# Nanobody substitutions against a Pseudomonadota diguanylate cyclase

Target, a diguanylate cyclase from Pseudomonadota (possibly a single domain of it): MPVWAALNAVRDGSARITHYIATWFDISARKADEQRISHLAQHDVRTDLPNRALCVERLRLALQQADRHKRRLAVLFIDLDRFKNINDSLGHHIGDAVLRSVSSQLQRGVRSGDTVSRMGGDEFVVILNQP

Starting nanobody, numbered sequentially along the chain: QVQLQESGGGLVQAGGSLRLSCATSTHTYSRFLDAWFRQAPGKEREFVAVLDYIDGSTDYANSVKNRFTISRDNAKNTVYLQMNSLKPEDTAVYYCAAIGLIGPEIGFIIVTNWGQGTQVTVSS

The predicted pose of the binder on its target:
Amino acid sequence: MPVWAALNAVRDGSARITHYIATWFDISARKADEQRISHLAQHDVRTDLPNRALCVERLRLALQQADRHKRRLAVLFIDLDRFKNINDSLGHHIGDAVLRSVSSQLQRGVRSGDTVSRMGGDEFVVILNQP
Amino acid sequence: QVQLQESGGGLVQAGGSLRLSCATSTHTYSRFLDAWFRQAPGKEREFVAVLDYIDGSTDYANSVKNRFTISRDNAKNTVYLQMNSLKPEDTAVYYCAAIGLIGPEIGFIIVTNWGQGTQVTVSS
């Protein structure tokens, strides 16, 4: 359980320590809120995939690793055909279901070190560290 | 020609149950998503439920969550909407819709018939 603790010295008139006061707080709710905000800033709300910002950071790190180890990586750009027609005909709930299904299928097709991200609209990017 | 046909609607008392069916009359596409919508008098058509045929996952509108269940019978090419604990607010014409995949090319086909549907009436 995450807690915040403080230990404060209590001093007399000559600045000599007479005793200590310990204070404990449960910060579990605050820590969960911070994690939720960070997650939302880095992930697509519809698919929970990394967003553009996290994708760029992951690519930067993957390029550094590939250069250090003299390896190659692959980047796939994926666009969904006719996605706008689905949104126009069936609405955004169905469009979101399509995006989630594609996200799930792409994630099953890669390894744990790889990245699947959504850049927005019907665009996905996949980073393969060991193609 | 209509490729989707809804059935199973009717009049039911509040708290009751109904099961709607949606059958396709053709096998020209592979199933991808199956969905239910509804439209109450004077209101816009709204999403009710969706089933992802690929991974079996489902999603629901908040107003029907935990009361309605979408399911399928692949042998009969039929998708169902089990509606429990019905409320007068559920009174509407219910429509099914589908997204399919055609051929070896990945192309979506949207199958709807907004002119038909099945009437569900929930009396208090």
């Amino acid at each position: 359980m995450p807690v915040w603790a403080a230990l404060n010295a209590v001093r007399d008139g000559s600045a000599r320590i007479t005793h200590y006061i310990a204070t404990w707080f449960d910060i579990s709710a605050r820590k969960a809120d911070e994690q939720r905000i960070s997650h939302l800033a880095q992930h697509d709300v519809r698919t929970d995939l990394p967003n553009r910002a996290l994708c760029v950071e992951r690519l930067r790190l993957a390029l550094q690793q590939a250069d250090r180890h003299k390896r190659r990586l692959a980047v796939l750009f994926i666009d969904l055909d006719r996605f706008k027609n689905i949104n126009d005909s069936l609405g955004h709930h169905i469009g979101d279901a399509v995006l989630r299904s594609v996200s799930s299928q792409l994630q099953r097709g890669v390894r744990s070190g790889d990245t699947v991200s959504r850049m927005g609209g019907d665009e996905f990017v996949v980073i393969l560290n060991q193609p | 020609q209509v490729q989707l046909q809804e059935s199973g609607g009717g009049l039911v008392q509040a708290g009751g149950s109904l099961r709607l069916s949606c059958a396709t009359s053709t096998h020209t596409y592979s199933r991808f998503l199956d969905a239910w919508f509804r439209q109450a008098p004077g209101k816009e058509r709204e999403f009710v439920a969706v089933l992802d045929y690929i991974d079996g996952s489902t999603d629901y509108a908040n107003s029907v969550k935990n009361r309605f269940t979408i399911s399928r019978d692949n042998a009969k090419n039929t998708v169902y909407l089990q509606m429990n604990s019905l409320k007068p607010e559920d009174t509407a014409v219910y429509y099914c819709a589908a997204i399919g995949l055609i051929g070896p090319e990945i192309g979506f086909i949207i199958v709807t018939n907004w002119g038909q549907g099945t009437q569900v009436t929930v009396s208090s």

All structures and binding changes here were predicted by computation, not observed in experiments.

## 1. V50H + D59P

V50H + D59P scored far below the starting design, which remained the parent (the best design so far). In the binder's CDR2, Val50 had packed against target Ile94 and Ala97, while Asp59 had no stable contact. The candidate could not be placed reliably. A polar histidine may suit that nonpolar patch poorly, and proline may distort the backbone, but their effects were not separated.

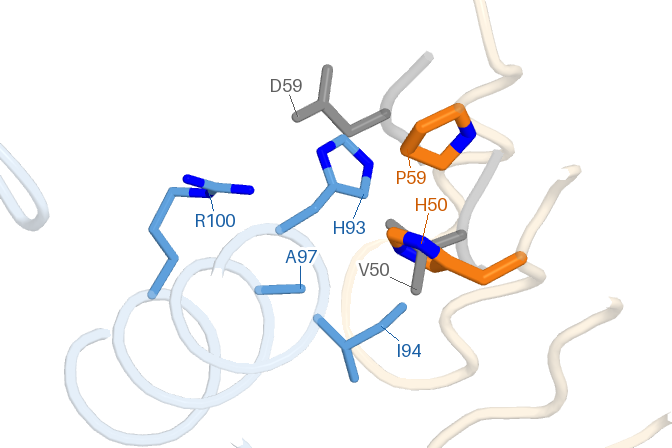
V50H + D59P near target His93, Ile94, Ala97 and Arg100, with old side chains in gray, new ones in orange and target residues in blue. Each close-up shows one of several predicted models, with close polar atoms joined by dashes; only those that persist from model to model count as bonds in the text.

## 2. F108Y

F108Y left predicted affinity about level, and the parent was retained. Phe108 in CDR3 had rested against target Ile86, whereas the tyrosine formed a main-chain hydrogen bond with target Asp81. That bond needs no particular side chain, so there was no sign that the added hydroxyl helped.

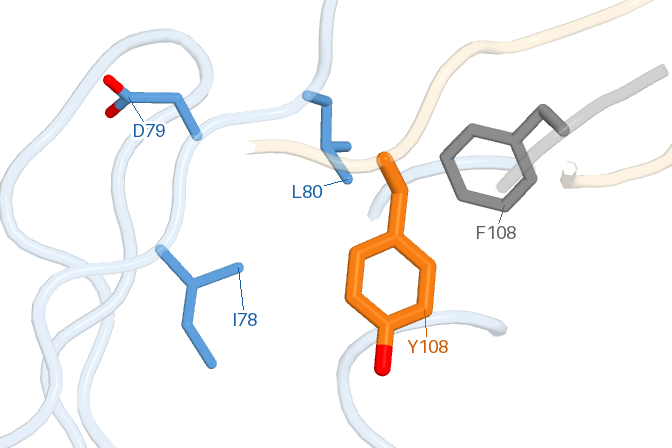
F108Y near target Ile78, Asp79 and Leu80, with the old binder overlaid on the new pose.

## 3. L101V + I106N

L101V + I106N was predicted to boost binding and became the parent. In CDR3, Leu101 had lacked a stable contact, but valine packed against target Ser101 and made a backbone hydrogen bond to target Gln105. Binder position 106 gave up a marginal contact with target Asp81. Elsewhere, binder Arg31 gained packing against target Gln105, and binder Ile110 against target Val98. The shorter valine may have let the loop settle closer, although this pair alone could not assign credit.

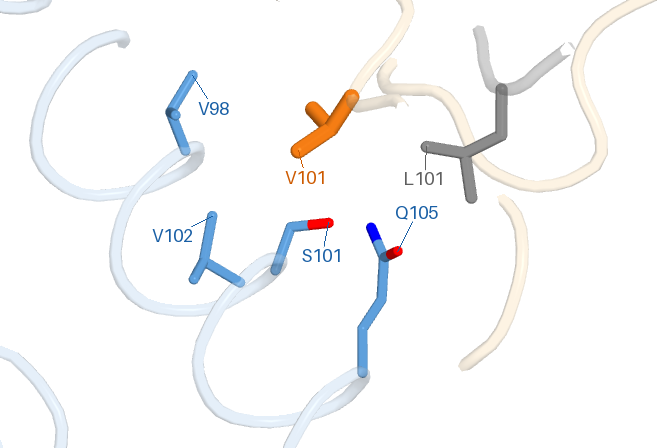
L101V near target Val98, Ser101, Val102 and Gln105, with the old binder overlaid on the new pose.

## 4. V50L + G103A

Computed binding went down sharply with V50L + G103A, and the pair was dropped. Binder Val50 had sat against target Ile94 and Ala97, and Gly103 in CDR3 had only grazed target Gln105. No dependable pose emerged. Both substitutions added bulk, so crowding or a changed loop shape was plausible, but either could have been responsible.

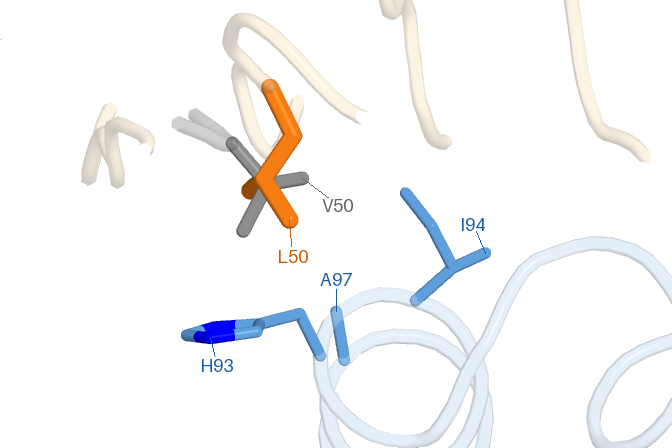
V50L near target His93, Ile94 and Ala97.

## 5. R31N

Predicted affinity was higher with R31N, which was carried into the new parent. Arg31 in CDR1 had packed against target Gln105 but placed its positive charge near target Arg108. Asparagine kept the packing and hydrogen-bonded to both residues. The gain probably came from replacing charge repulsion with a neutral amide, which can both donate and accept hydrogen bonds.

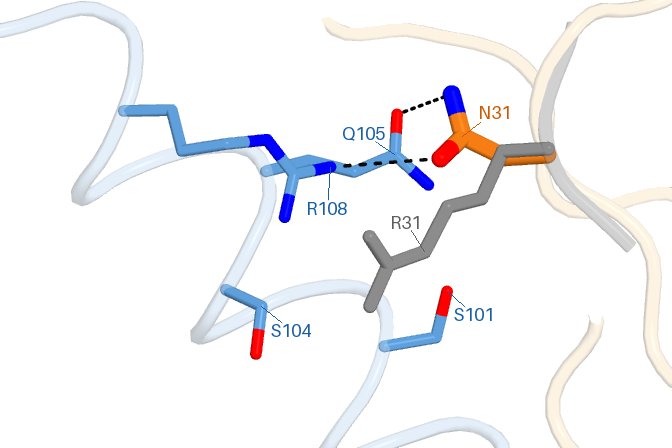
R31N near target Ser101, Ser104, Gln105 and Arg108.

## 6. I99L + G103I

I99L + G103I was computed to be strongly unfavorable and was discarded. In CDR3, position 99 switched its packing from target Ile94 to Leu90, and position 103 lost its light contact with target Gln105.

The interface also rearranged. Binder Asn31 lost its contacts with target Gln105 and Arg108, while binder Phe32 packed against target Val98 and Ser101, and binder Asp52 hydrogen-bonded to that serine. These Phe32 and Asp52 contacts had been present in the starting design, suggesting a slip back toward its arrangement.

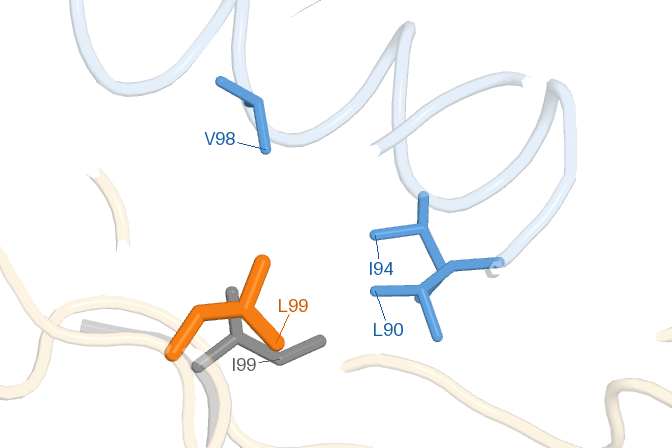
I99L near target Leu90, Ile94 and Val98.

## 7. G107K

G107K scored well below the parent and was not kept. Gly107 in CDR3 had brushed target Ile78 and Asp79. Lysine packed against target Asp81, but no salt bridge appeared despite the opposite charges. Binder Asn31 again lost its contacts as binder Phe32 and Asp52 regained theirs. The loop may need glycine's small size or flexibility beside the target strand.

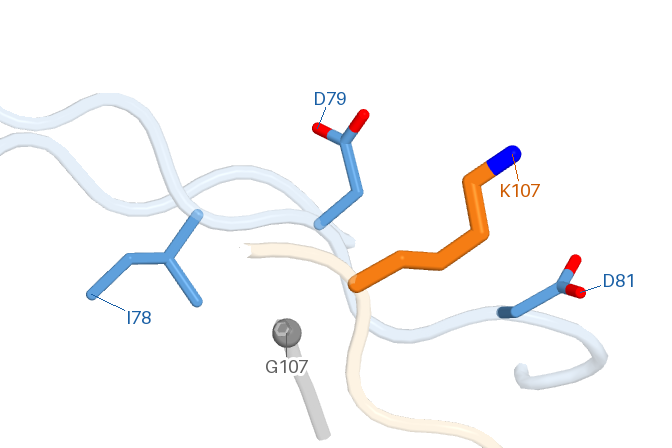
G107K near target Ile78, Asp79 and Asp81.

## 8. G103L

G103L was predicted to diminish binding, so the parent stood. Like the glycine it replaced in CDR3, leucine made only glancing contact with target Gln105. The contacts did not explain the decline, though glycine may permit a backbone turn that other residues adopt less easily.

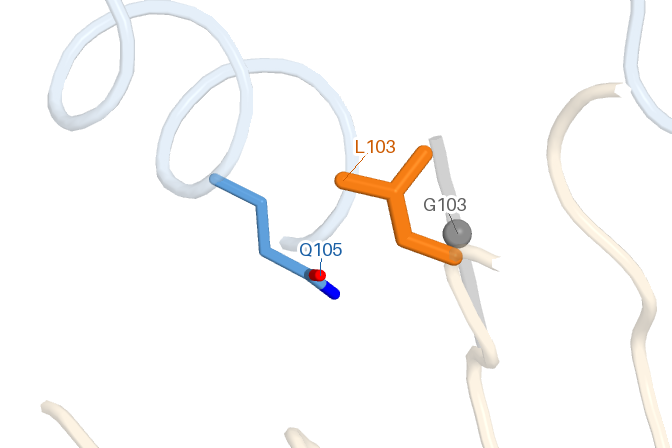
G103L near target Gln105.

## 9. N31G + L33K

With N31G + L33K, predicted affinity was much lower, and neither CDR1 substitution was adopted. The candidate had no reliable pose. Glycine removed the amide that had bonded to target Gln105 and Arg108, while lysine put a charge where Leu33 had packed against target Ala97 and Val98. Either change could plausibly have accounted for the loss.

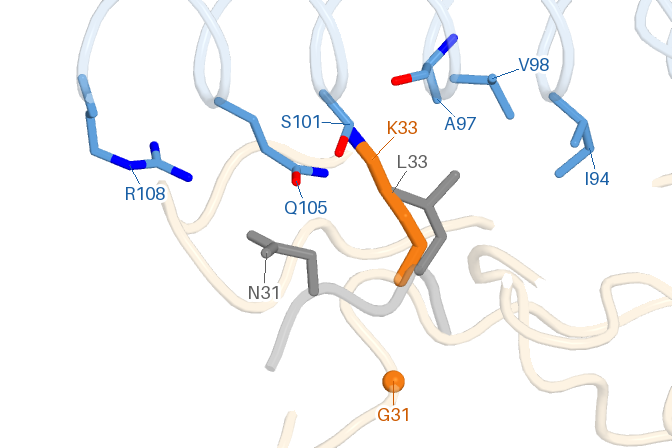
N31G + L33K overlaid on the parent's pose, near target Ile94, Ala97, Val98, Ser101, Gln105 and Arg108.

## 10. F108L

F108L sent computed binding steeply down and was rejected. In this parent, binder Phe108 packed against target Ile78, Leu80, Val102, Gln105 and Leu106, and formed main-chain hydrogen bonds with target Asp79 and Asp81. Leucine preserved those bonds and the packing on Ile78 and Leu80, but no longer reached the helix residues. The binder's Asn31 contacts also gave way to those of Phe32 and Asp52. An aromatic ring seemed necessary to span the space between target strand and helix.

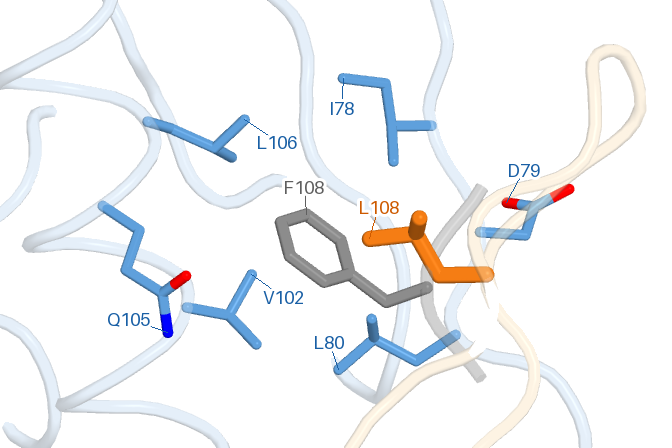
F108L near target Ile78, Asp79, Leu80, Val102, Gln105 and Leu106.

## 11. I99M

The I99M candidate scored far below the parent and was set aside. Binder Ile99 had packed against target Ile94, but with methionine the complex could not be modelled with confidence. Both side chains are hydrophobic, so isoleucine's compact, beta-branched shape may have been what mattered.

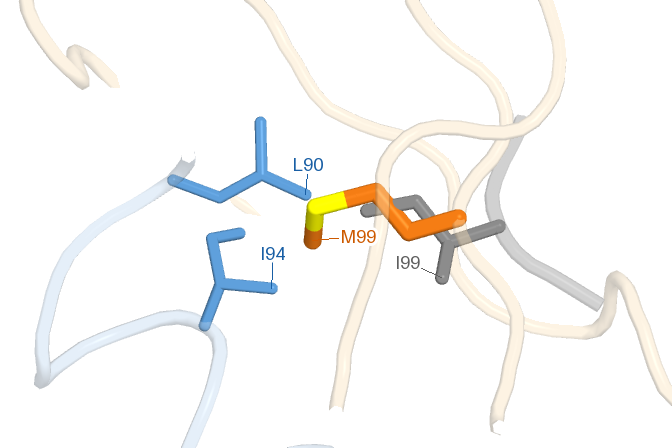
I99M overlaid on the parent's pose, near target Leu90 and Ile94.

## 12. A35M

A35M was computed to be highly unfavorable, leaving the parent in place. Ala35 in CDR1 had made only faint contact with target Ile94, and the methionine candidate gave no trustworthy pose. Faint contact need not mean spare room: the longer side chain may have crowded the target or neighboring binder residues.

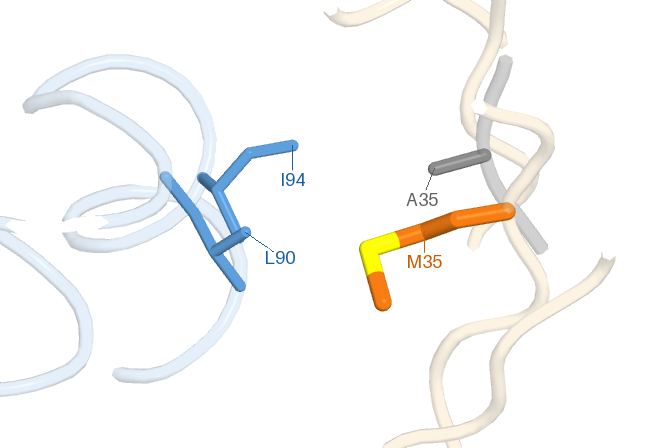
A35M near target Leu90 and Ile94.

## 13. D59E

Predicted affinity fell far below the parent's with D59E, so aspartate stayed. In this parent, Asp59 in CDR2 both hydrogen-bonded to and packed against target His93. Glutamate kept the hydrogen bond and added a salt bridge to target Arg100, but lost the packing. The contacts did not readily explain so large a drop, though the shorter acid may have fitted the histidine better.

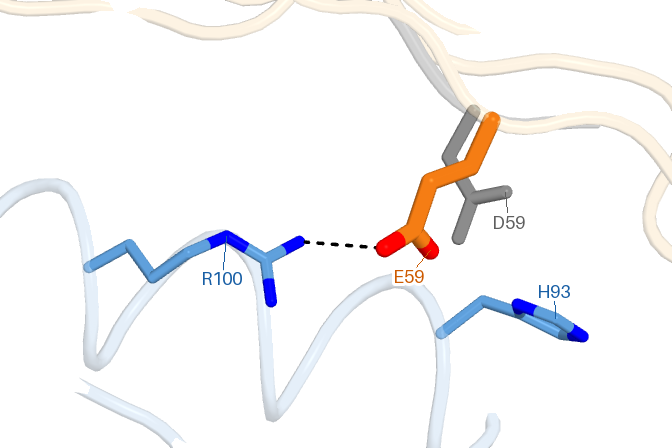
D59E near target His93 and Arg100.

## 14. F108T

F108T was predicted to diminish binding greatly and was not carried forward. The small, polar threonine lost all of the binder phenylalanine's packing and its main-chain bond to target Asp79, retaining only the one to Asp81. Binder Asn31 disengaged, and the Phe32 and Asp52 contacts returned. Together with the leucine result and the earlier tolerance of tyrosine, this suggested a need for a large aromatic side chain.

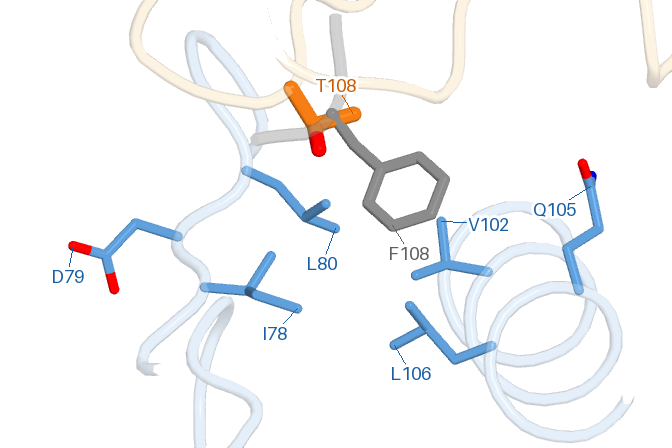
F108T near target Ile78, Asp79, Leu80, Val102, Gln105 and Leu106.

## 15. D52L + G103S

D52L + G103S scored far below the parent, which was kept. Asp52 in CDR2 and Gly103 in CDR3 had only skimmed target Ser101 and Gln105, respectively, yet replacing them left no credible pose. Those light contacts did not explain the result. It was consistent with a preference for glycine at binder position 103, but D52L could also have contributed.

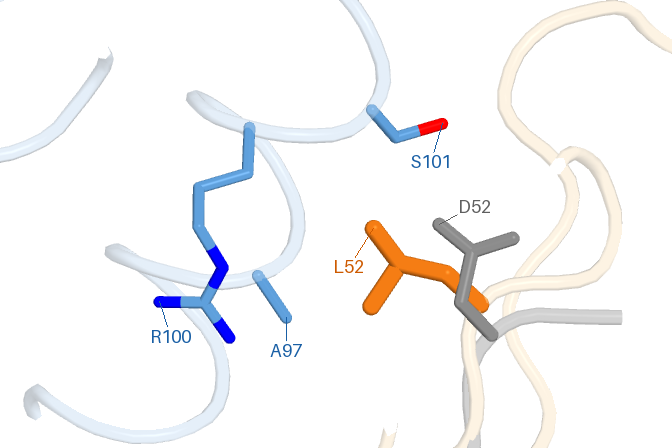
D52L near target Ala97, Arg100 and Ser101.

## 16. I109N

Computed binding was essentially unchanged by I109N, and the parent was retained. Ile109 in CDR3 had no persistent target contact, and asparagine came only marginally against target Asp81. Unlike its neighbor Phe108, this side chain appeared to contribute little, which would explain why a polar replacement was tolerated.

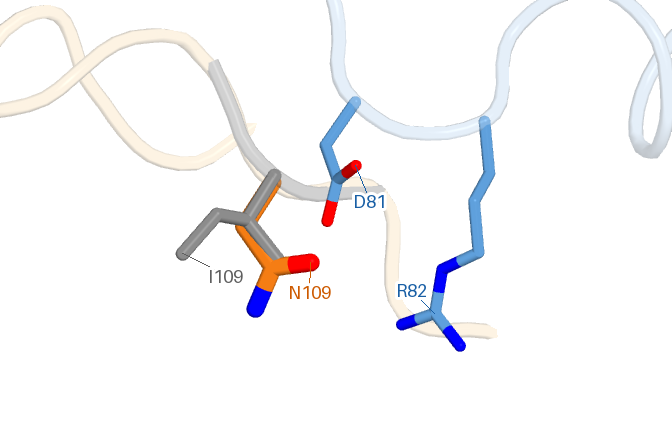
I109N near target Asp81 and Arg82.

## 17. V101L

V101L, which restored the starting residue, was computed to be unfavorable and was dropped. Binder Val101 had packed against target Ser101 and made a backbone hydrogen bond to target Gln105, whereas leucine only grazed target Val102. The binder's Asn31 contacts were again exchanged for those of Phe32 and Asp52. This single reversal supported a contribution from valine to the earlier L101V + I106N gain, probably through a closer fit against the helix.

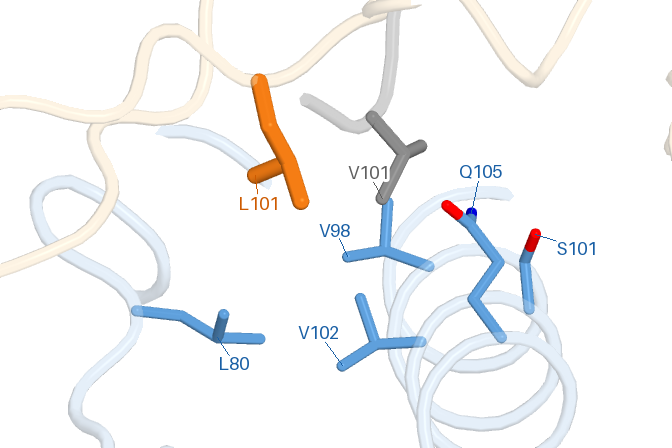
V101L near target Leu80, Val98, Ser101, Val102 and Gln105.

## 18. I99F

Predicted affinity was much lower with I99F, and isoleucine was kept. The binder's new phenylalanine still packed against target Ile94 and also reached Leu90, but binder Asn31 lost its contacts while Phe32 and Asp52 re-engaged. The ring may have shifted the binder at a cost exceeding the added packing. As with methionine, hydrophobicity alone seemed insufficient here.

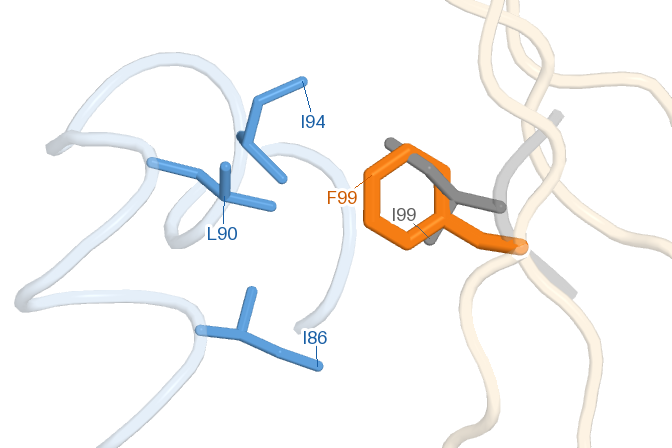
I99F near target Ile86, Leu90 and Ile94.

## The best design

The best design carried R31N + L101V + I106N and scored far above the starting nanobody, with moderate confidence in its predicted interface.

Its sequence: QVQLQESGGGLVQAGGSLRLSCATSTHTYSNFLDAWFRQAPGKEREFVAVLDYIDGSTDYANSVKNRFTISRDNAKNTVYLQMNSLKPEDTAVYYCAAIGVIGPENGFIIVTNWGQGTQVTVSS

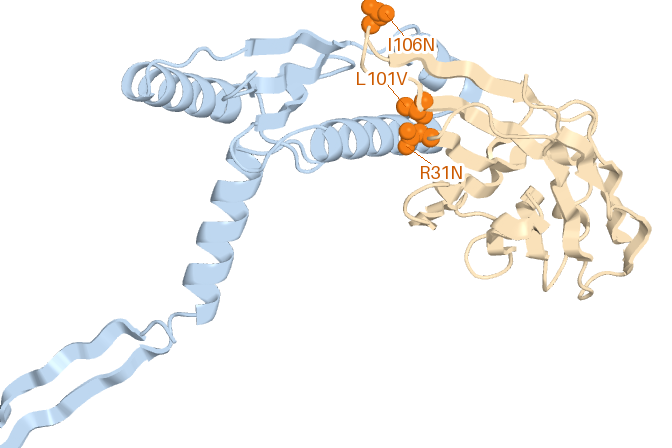
The whole final complex, with the target in pale blue, the binder in pale orange and side chains that differ from the start as orange spheres.

## What the predictions favored

The modelled binder covered a largely hydrophobic, helical target surface from Ile86 to Arg108, plus the adjoining Ile78 to Asp81 segment. Binder Leu33, Val50, Ile99 and Ile110, with framework Phe37, Phe47 and Trp114, supplied nonpolar packing around target Ile86, Leu90, Ile94, Ala97 and Val98. Binder Pro104 rested against target Leu106.

The predictions favored an aromatic ring at binder position 108 to bridge target strand and helix, with its backbone bonded to target Asp79 and Asp81. They also favored compact, beta-branched side chains at binder positions 99 (isoleucine) and 101 (valine). At the polar edges, they preferred a neutral amide at binder position 31, facing target Gln105 and Arg108, and the short acid Asp59 against target His93.

The changes to avoid were a positive charge beside target Arg108, a smaller nonaromatic residue in place of binder Phe108, and added bulk at binder Ala35, Gly103 or Gly107. Substitutions at binder positions 33, 50 and 52 appeared only in unfavorable pairs, so their individual requirements remained uncertain. An extra salt bridge or hydrophobic contact did not raise predicted affinity when existing contacts were lost along with it.